The target is a Schlafen AlbA-2 domain-containing protein from the mussel Mytilus, and the sequence used may be a single domain of it. The site spans a helix, neighboring strands and loops, mixing hydrophobic and charged side chains.

Target sequence: MSTSNHKVIIRNLTKSKSISDSNLKDSLFELLNMCIKISTLRNCIKIKKEKKQRYAVILLRNPNEVFEVLDRLKNRRSRNTLGFDFQALADKDVDIDVEMELPERYYRKGQYIGRETRQMEFKLGGGDYVRKYLKEDVLKYVCGYLNGRSTGTLFIGVNDDGHVVGVNCEEEDKIRREYIDQSIRAIKPPVDNKDYNVEFIPVEVNGKLRANCKVIEITVFKKKQLNRLFDSKGHVYMRREGSVSDFTAAEVQDWIFQNRPSKKCTLL

The starting binder is a 71-residue miniprotein: DEVAELLALDSYGFYARYRNLTEREAREIAALLRRALAEAKDPSDRASLRFFLQFIEYRYGGKRGRFRYRI

Folding the sequences together gives this model.
């Protein structure tokens, strides 16, 4: 952790003596724990001082954790959840430095890519998975991501612990067309082609890229506005932290009420 | 429009969509990001656009080492 290749550095933290280093650490932990669910996250936050300015170093394990932290720090609503404006913890302009090792265009077998989160779902994909289960999982998880508030990826060829294994992908165009694109076309309302992407990422085994060993990545992109929920054959799936919920009718009604445009906007 | 679509992306979404561009595509998106940043006024939007632009310039601009930027 202390030699991590992945860091977020928050500079120009408040000079206020009424906010201790421990209070800053606790505030950052509470802000970030909502997006990065690890019990040791607080130990990964270090408050340091340079030239009478406090700064925080947040040690992270992979690029996806960096992306989640960055988005949380940019989201002004998250600051208000802590009962104070995060911008007010620092001088006028918060400076954030990010150090990370950018992912390569291939995986190594056994490579750790993170844990399942709001943005990442892993399927091992072994055996007859592509033929038997991929269609159904695409319907469920793509629908769940479309209804969610974050870009998400369904990974085929990654085990439950987040380590790359790879799957045999001899006919990529057929897999893409028959088990992915066709499944997504059953989702209502119609999914725009630019709302998702499918990639077959090579896997290196013993220093050599195997021709047909791939991780399949099905990414569903966050939409700016979500005015209605998507359904997959009558099921309204919603992506949550590391799981997908099948919404009840009551939950759909609650969502609609909470997300309906107000008629009173024109008077105020 | 294209800028509104970019600003709707979270950081992971931008990475996932733009990590595997051709040289021409990278130049085109960098130009769009520079125009958008020059016009943007909202601090959150400016932070996102600055991150996106620096990512493109780092990944496709022939640079080595760790990615660093300021929001």
């Amino acid at each position: 952790m202390s030699t991590s290749n992945h860091k977020v550095i928050i500079r120009n933290l408040t000079k206020s003596k009424s906010i201790s280093d421990s209070n800053l650490k606790d505030s950052l932990f509470e802000l970030l724990n909502m997006c990065i669910k690890i019990s040791t996250l607080r130990n990964c936050i270090k408050i340091k001082k340079e030239k009478k300015q406090r700064y925080a170093v947040i040690l992270l394990r992979n690029p996806n954790e960096v992306f989640e932290v960055l988005d949380r720090l940019k989201n002004r609503r998250s600051r208000n959840t802590l009962g104070f404006d995060f911008q007010a913890l620092a001088d006028k302009d918060v400076d954030i430095d990010v150090e990370m090792e950018l992912p390569e265009r291939y995986y190594r077998k056994g490579q750790y890519i993170g844990r399942e989160t709001r943005q990442m779902e892993f399927k091992l994909g072994g055996g007859d998975y592509v033929r038997k289960y991929l269609k159904e999982d695409v319907l469920k998880y793509v629908c769940g991501y479309l209804n969610g508030r974050s870009t998400g990826t369904l990974f085929i060829g990654v085990n439950d612990d987040g380590h790359v294994v790879g799957v045999n992908c001899e006919e990529e165009d057929k897999i893409r067309r028959e088990y992915i694109d066709q499944s997504i076309r059953a989702i209502k309302p119609p999914v725009d082609n630019k709302d998702y992407n499918v990639e077959f990422i090579p896997v290196e085994v013993n220093g050599k890229l195997r021709a047909n060993c791939k991780v399949i990545e099905i990414t569903v992109f966050k939409k700016k506005q979500l005015n209605r929920l998507f359904d997959s054959k009558g099921h309204v799936y919603m992506r949550r932290e590391g799981s997908v919920s099948d919404f009840t009718a009551a939950e759909v009604q609650d969502w609609i009420f909470q997300n309906r445009p107000s008629k009173k906007c024109t008077l105020l | 429009d294209e800028v509104a679509e970019l600003l709707a992306l979270d950081s992971y979404g931008f990475y996932a969509r733009y990590r595997n561009l051709t040289e021409r595509e990278a130049r085109e998106i960098a130009a769009l990001l520079r125009r958008a940043l020059a016009e943007a006024k909202d601090p959150s939007d400016r932070a996102s656009l600055r991150f996106f632009l620096q990512f493109i310039e780092y990944r496709y601009g022939g640079k080595r080492g760790r990615f660093r930027y300021r929001i």

All structures and binding effects here are computed, not measured, and may be mistaken. Each design is compared with the parent sequence, the best one up to that point. Changes always refer to binder residues.

The first design is Phe51Trp, in helix 4, where phenylalanine packs against target Phe67 and Leu70. The change is predicted to be strongly destabilizing for binding. No reliable pose emerges, perhaps because the larger indole does not fit against the target helix.

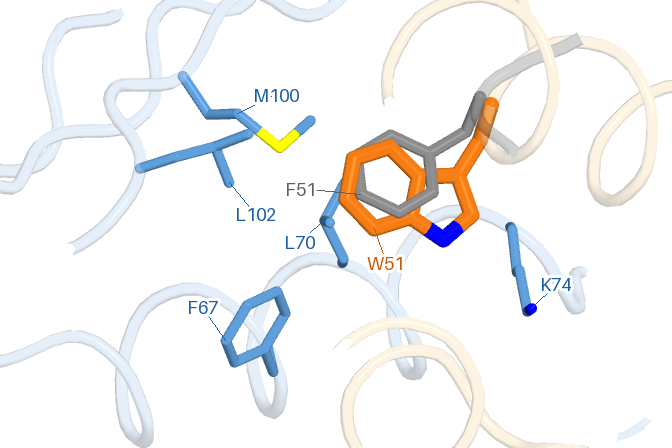
Phe51Trp near target Phe67, Leu70 and Lys74, with the old side chain gray, the new one orange and target residues blue. Here and below, any dashes link polar atoms that lie close in one sampled model; the text follows the consensus of the predictions, so the two can differ.

Next is Tyr12Asn/Tyr15Met/Arg19Tyr/Arg70Asn. The helix 2 tyrosines both contact target Phe67, and Tyr12 hydrogen-bonds to target Thr153. Arg19 forms salt bridges with target Glu199 and Glu217, and Arg70 with target Asp97. Against the parent sequence, predicted binding is far weaker. The binder cannot be placed with confidence, plausibly because aromatic packing and charge pairs disappear together.

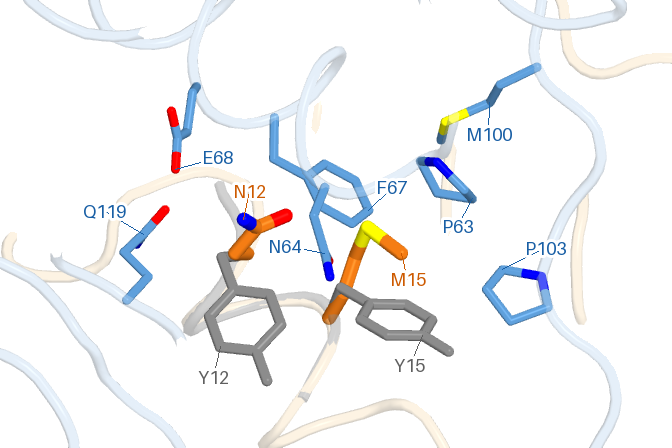
Tyr12Asn and Tyr15Met overlaid on the parent pose, near target Asn64, Phe67 and Pro103.

Leu9Trp/Tyr12Ile/Arg19His/Arg68Lys revisits positions 12 and 19, and also alters Leu9, which lies against target Phe221, and Arg68, which pairs with target Glu99. With these changes, predicted affinity falls sharply. The pose is uncertain, so losing the ring at 12 or the charge at 19 is only a possible cause.

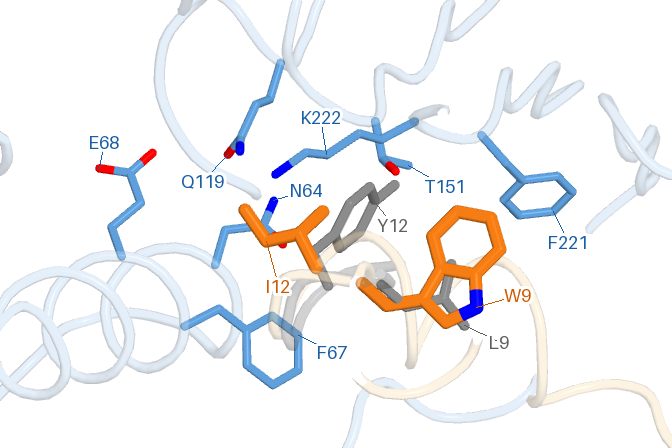
Tyr12Ile and Leu9Trp near target Phe67, Gln119 and Phe221.

In Tyr12His/Ala16Glu/Tyr69Glu/Arg70Met, positions 12 and 70 change along with Ala16, which grazes target Glu199, Thr219 and Phe221, and Tyr69, a strand residue resting on target Leu70 and Val98. The variant is predicted to lose much of its affinity. It has no dependable pose; carboxylates beside an acidic residue and a hydrophobic patch may both be costly.

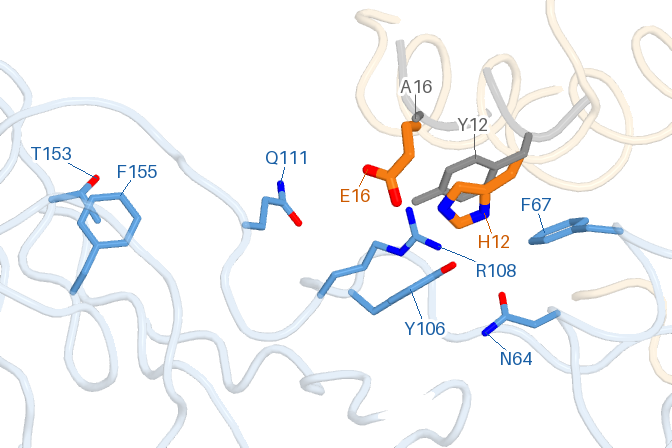
Tyr12His and Ala16Glu near target Asn64, Phe67, Thr153 and Phe155.

Tyr12Trp/Ser44Asp replaces the tyrosine lying among target Asn64, Phe67, Gln119, Thr151 and Thr153, and a helix 4 serine that brushes target Lys74. The pair is computed to stabilize binding and is carried forward. Trp12 retains the tyrosine's contacts, including the hydrogen bond, and also reaches target Met120 and Phe155. Asp44 only skims target Lys74 and Arg76, so fuller packing by the indole is the likelier reason, though neither change is tested alone.

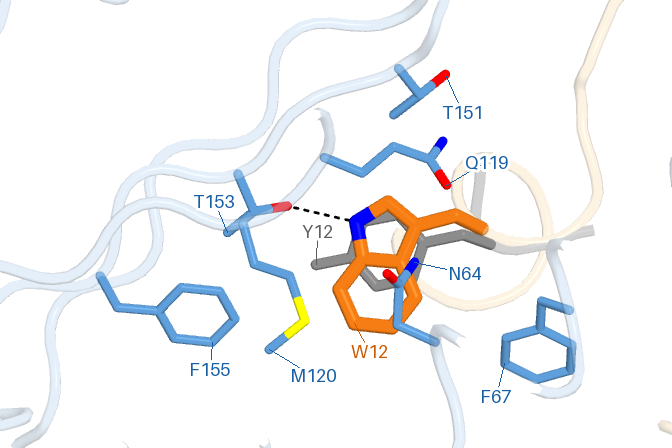
Tyr12Trp among target Phe67, Met120, Thr153 and Phe155.

The next design is Asp10Glu/Arg46Gln/Ser48Glu/Tyr69His. Loop residue Asp10 hydrogen-bonds to target Gln119 and Thr151, and Ser48 to target Lys74. Tyr69 packs on the target and pairs with its Val98 backbone, while Arg46 has no stable contact. Relative to the parent sequence, modelled binding is much weaker. No credible pose results; a longer side chain at 10 could disturb closely spaced hydrogen bonds.

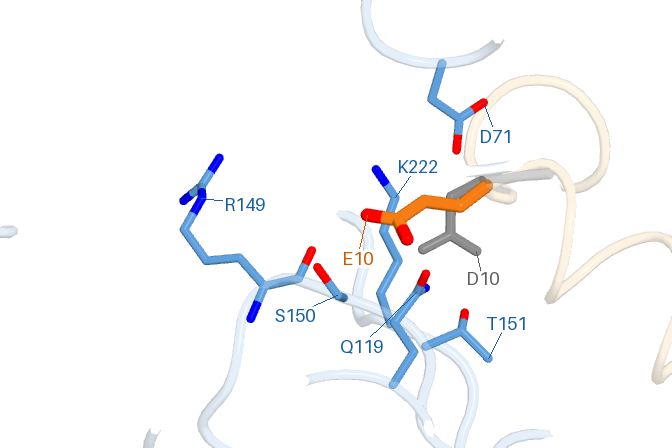
Asp10Glu overlaid on the parent pose, near target Asp71, Gln119 and Thr151.

Ala4Thr/Arg19Glu/Pro43Ala/Arg68Val combines two peripheral positions with two arginines, Arg19 pairing with target Glu199 and Glu217, and Arg68 with target Asp97 and Glu99. Expected affinity drops steeply. The binder shifts, Glu19 pairs with target Arg105, Val68 offers only packing, and binder Asp10 loses its bonds to target Thr151. Removing positive charge opposite acidic patches probably contributes.

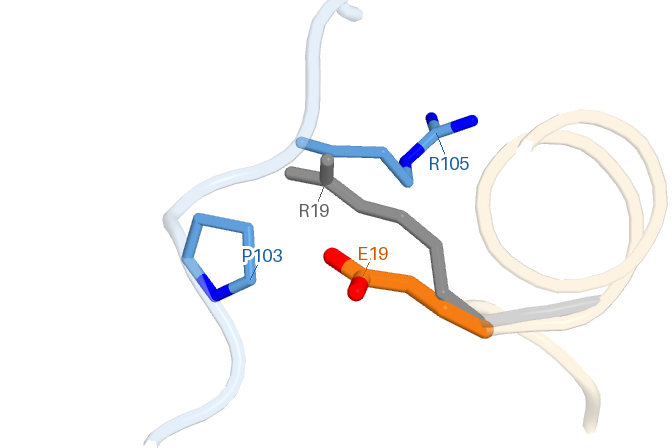
Arg19Glu near target Pro103 and Arg105, with the old binder overlaid on the new pose.

In Ala16Phe/Asn20Asp/Pro43Gly/Arg59Ala, the old residues touch target Thr219, Glu199, Arg76 and Pro103 respectively, Asn20 and Arg59 through hydrogen bonds. This variant loses substantial predicted affinity. Phe16 packs more widely and Asp20 pairs with target Arg105, but both hydrogen bonds vanish, as does the backbone pairing of binder Phe67 with target Met100. These losses may outweigh the gains.

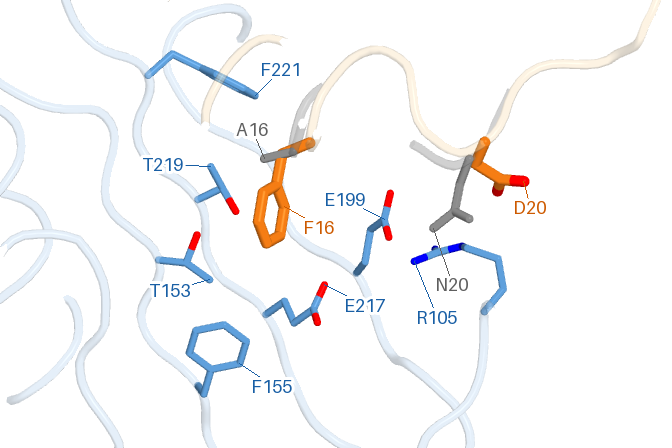
Ala16Phe and Asn20Asp near target Arg105, Glu199, Thr219 and Phe221.

Ala8Gly/Asp10Glu/Ala16Pro/Phe55Tyr alters the hydrogen-bonding Asp10, alanines near target Lys224 and Thr219, and a helix 4 phenylalanine lying on target Leu102. The set is predicted to be highly destabilizing for binding. The pose is unresolved, but glycine and proline both tend to weaken helices, here helices 1 and 2.

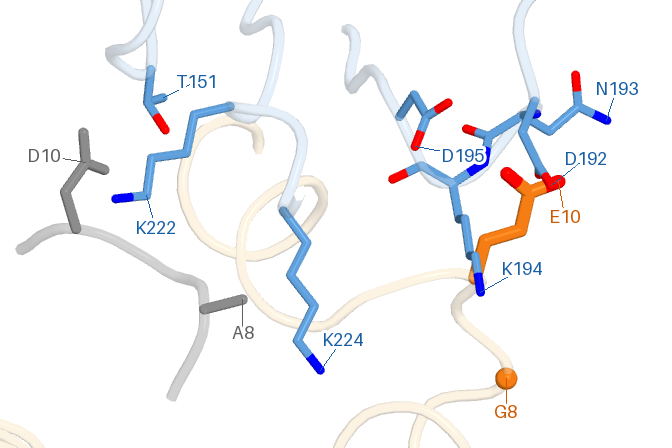
Asp10Glu and Ala8Gly overlaid on the parent pose, near target Thr151, Lys222 and Lys224.

Ser48Asp changes only the helix 4 serine that hydrogen-bonds to target Lys74. Predicted binding is stronger than for the parent sequence, and the change is kept. Asp48 forms a salt bridge with that lysine and a hydrogen bond to target Asn75, while binder Asp42 pairs with target Arg77. A short acidic side chain appears to suit this basic stretch.

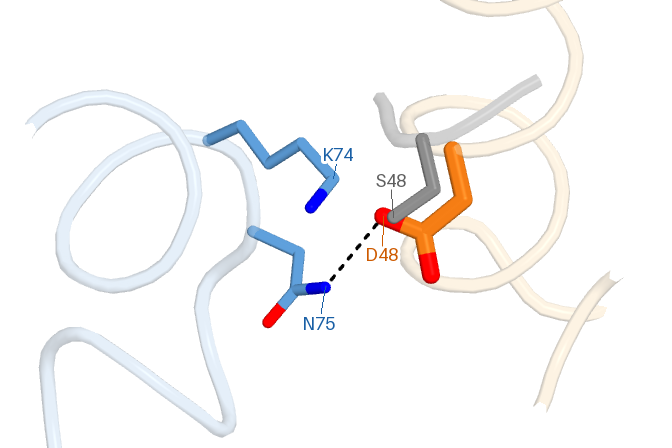
Ser48Asp beside target Lys74 and Asn75.

Tyr69Phe removes the hydroxyl from a residue that packs against target Leu70 and pairs with the target Val98 backbone. Predicted affinity holds about level, and the parent sequence stays. Phe69 contacts target Leu70 and Val98, suggesting that the hydroxyl adds little.

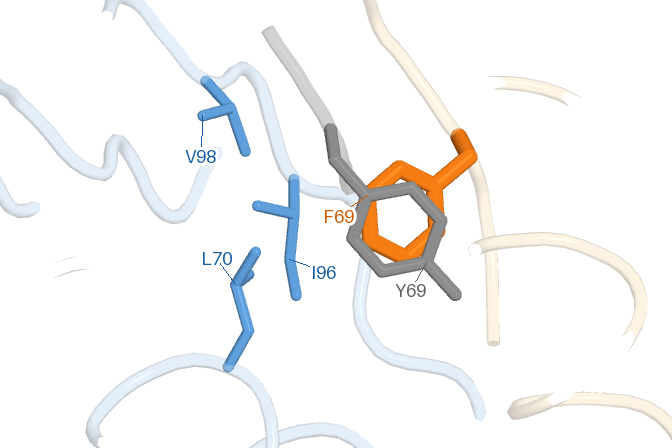
Tyr69Phe near target Leu70, Ile96 and Val98, with the old binder overlaid on the new pose.

Phe67Met replaces the binder strand residue that lies on target Met100 and Leu102 and pairs with the Met100 backbone. The variant loses affinity in the prediction. The strand slips along the target, Met67 pairing with Val98 and Tyr69 with Ile96. Position 67 no longer reaches target Leu102 and binder Arg68 loses target Glu99, which may explain the decline.

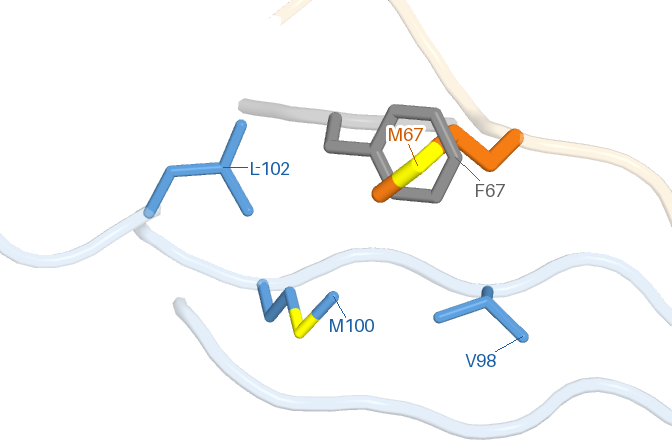
Phe67Met near target Val98, Met100 and Leu102, with the old binder overlaid on the new pose.

Leu9Asp/Asp10His/Arg59Ile/Ile71Gln affects Leu9 on target Phe221, the hydrogen bonds of Asp10 and Arg59, and the terminal Ile71 on target Leu73 and Ile96. The computed effect on binding is strongly destabilizing. Asp9 leaves Phe221, Gln71 leaves Leu73, His10 keeps only the bond to the target Thr151 backbone, and Ile59 merely packs on target Leu102. The cost is probably shared among these losses.

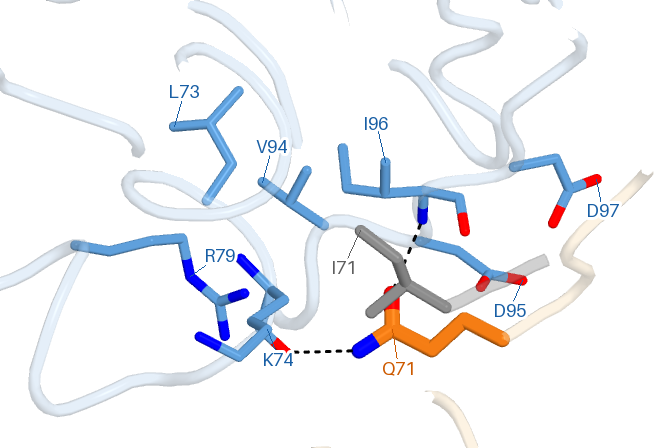
Ile71Gln near target Leu73, Val94 and Ile96.

Phe51Tyr/Arg68Lys makes conservative changes to the ring on target Phe67 and Leu70 and the arginine paired with target Glu99. Compared with the parent sequence, expected binding is far weaker. There is no trustworthy pose. As with tryptophan, position 51 may lack room for a larger, more polar ring, although Lys68 could also contribute.

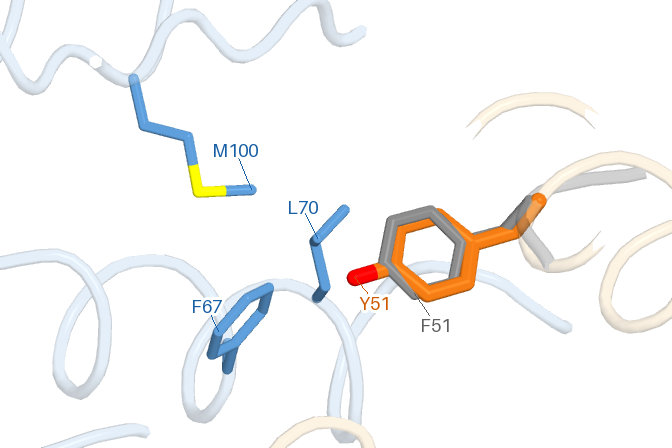
Phe51Tyr overlaid on the parent pose, near target Phe67, Leu70 and Met100.

In Ala16Met/Ala47Ile/Tyr58His/Tyr69Phe, Ala16 touches target Thr219, Ala47 grazes target Lys74 and Asn75, and the tyrosines rest on target Leu102 and Leu70 respectively. Predicted affinity rises, and this becomes the parent sequence. Met16 extends to target Glu217 and Ile47 packs along target Lys74, while His58 largely leaves Leu102 and Phe69 keeps the tyrosine's contacts. Since Tyr69Phe alone is neutral, added packing at 16 or 47 is a plausible source.

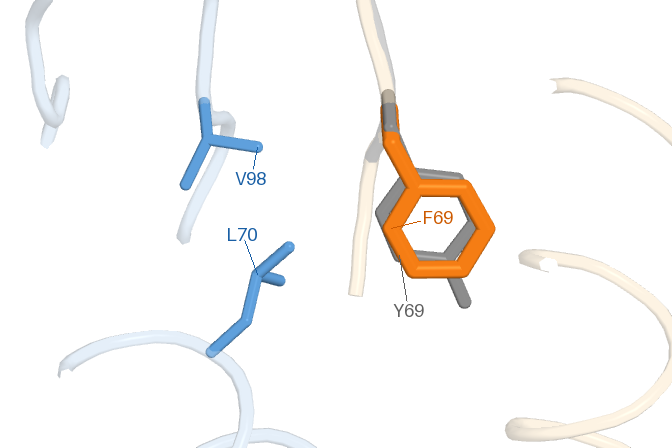
Tyr69Phe beside target Leu70 and Val98.

Glu5Asp/Ile29Arg/Gln54Ala/Phe67Met changes a helix 1 glutamate paired with target Lys194, two residues without lasting target contacts, and the strand phenylalanine on target Met100 and Leu102. The variant gains predicted affinity and is retained. Asp5 keeps the salt bridge and Met67 again pairs with target Val98. Binder Asn20 gains a backbone hydrogen bond to target Arg105, and binder Asp44 a salt bridge to target Arg76. Phe67Met alone is unfavorable in an earlier background, and the contacts do not clearly explain the difference.

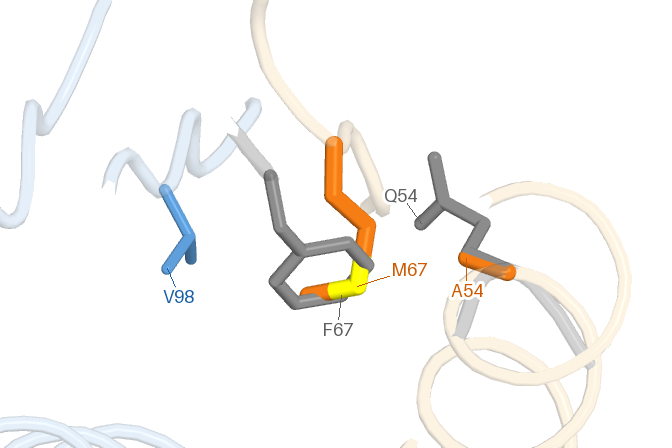
Phe67Met and Gln54Ala with target Val98, the old binder overlaid on the new pose.

This design is the best overall, with a confidently modelled interface and predicted binding far stronger than at the start: DEVADLLALDSWGFYMRYRNLTEREARERAALLRRALAEAKDPDDRIDLRFFLAFIEHRYGGKRGRMRFRI

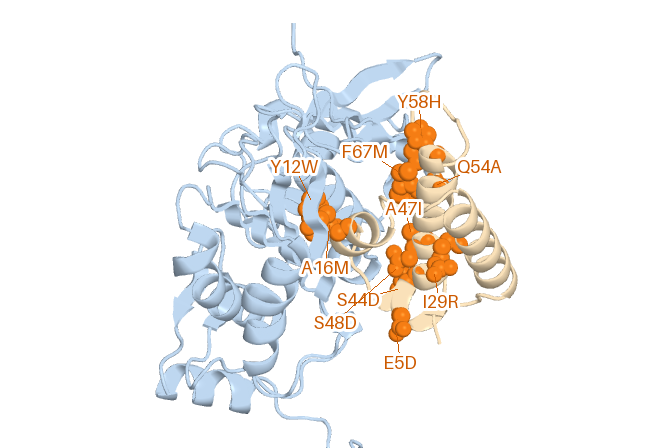
The final complex, with the target pale blue, the binder pale orange and side chains that differ from the start as orange spheres.

For this target, the predictions favor a large aromatic at binder position 12, with tryptophan reaching target Met120 and Phe155, and phenylalanine at 51 against target Phe67 and Leu70. They favor aspartate at 48 opposite target Lys74, and retaining Asp10 for target Gln119 and Thr151 and Arg19 for target Glu199 and Glu217. Medium-sized hydrophobic residues at 16 and 47 appear compatible with added packing. The binder's terminal strand pairs with the target backbone, and is best served by phenylalanine or tyrosine at 69, a hydrophobic residue at 71 and arginines facing target Asp93, Asp95, Asp97 and Glu99. Methionine at 67 depends on its context.

The predictions argue against enlarging Phe51. They also disfavor smaller side chains at 12, replacing Asp10 or Arg19, polar residues at 69 and helix breakers, although that evidence comes only from designs with several changes.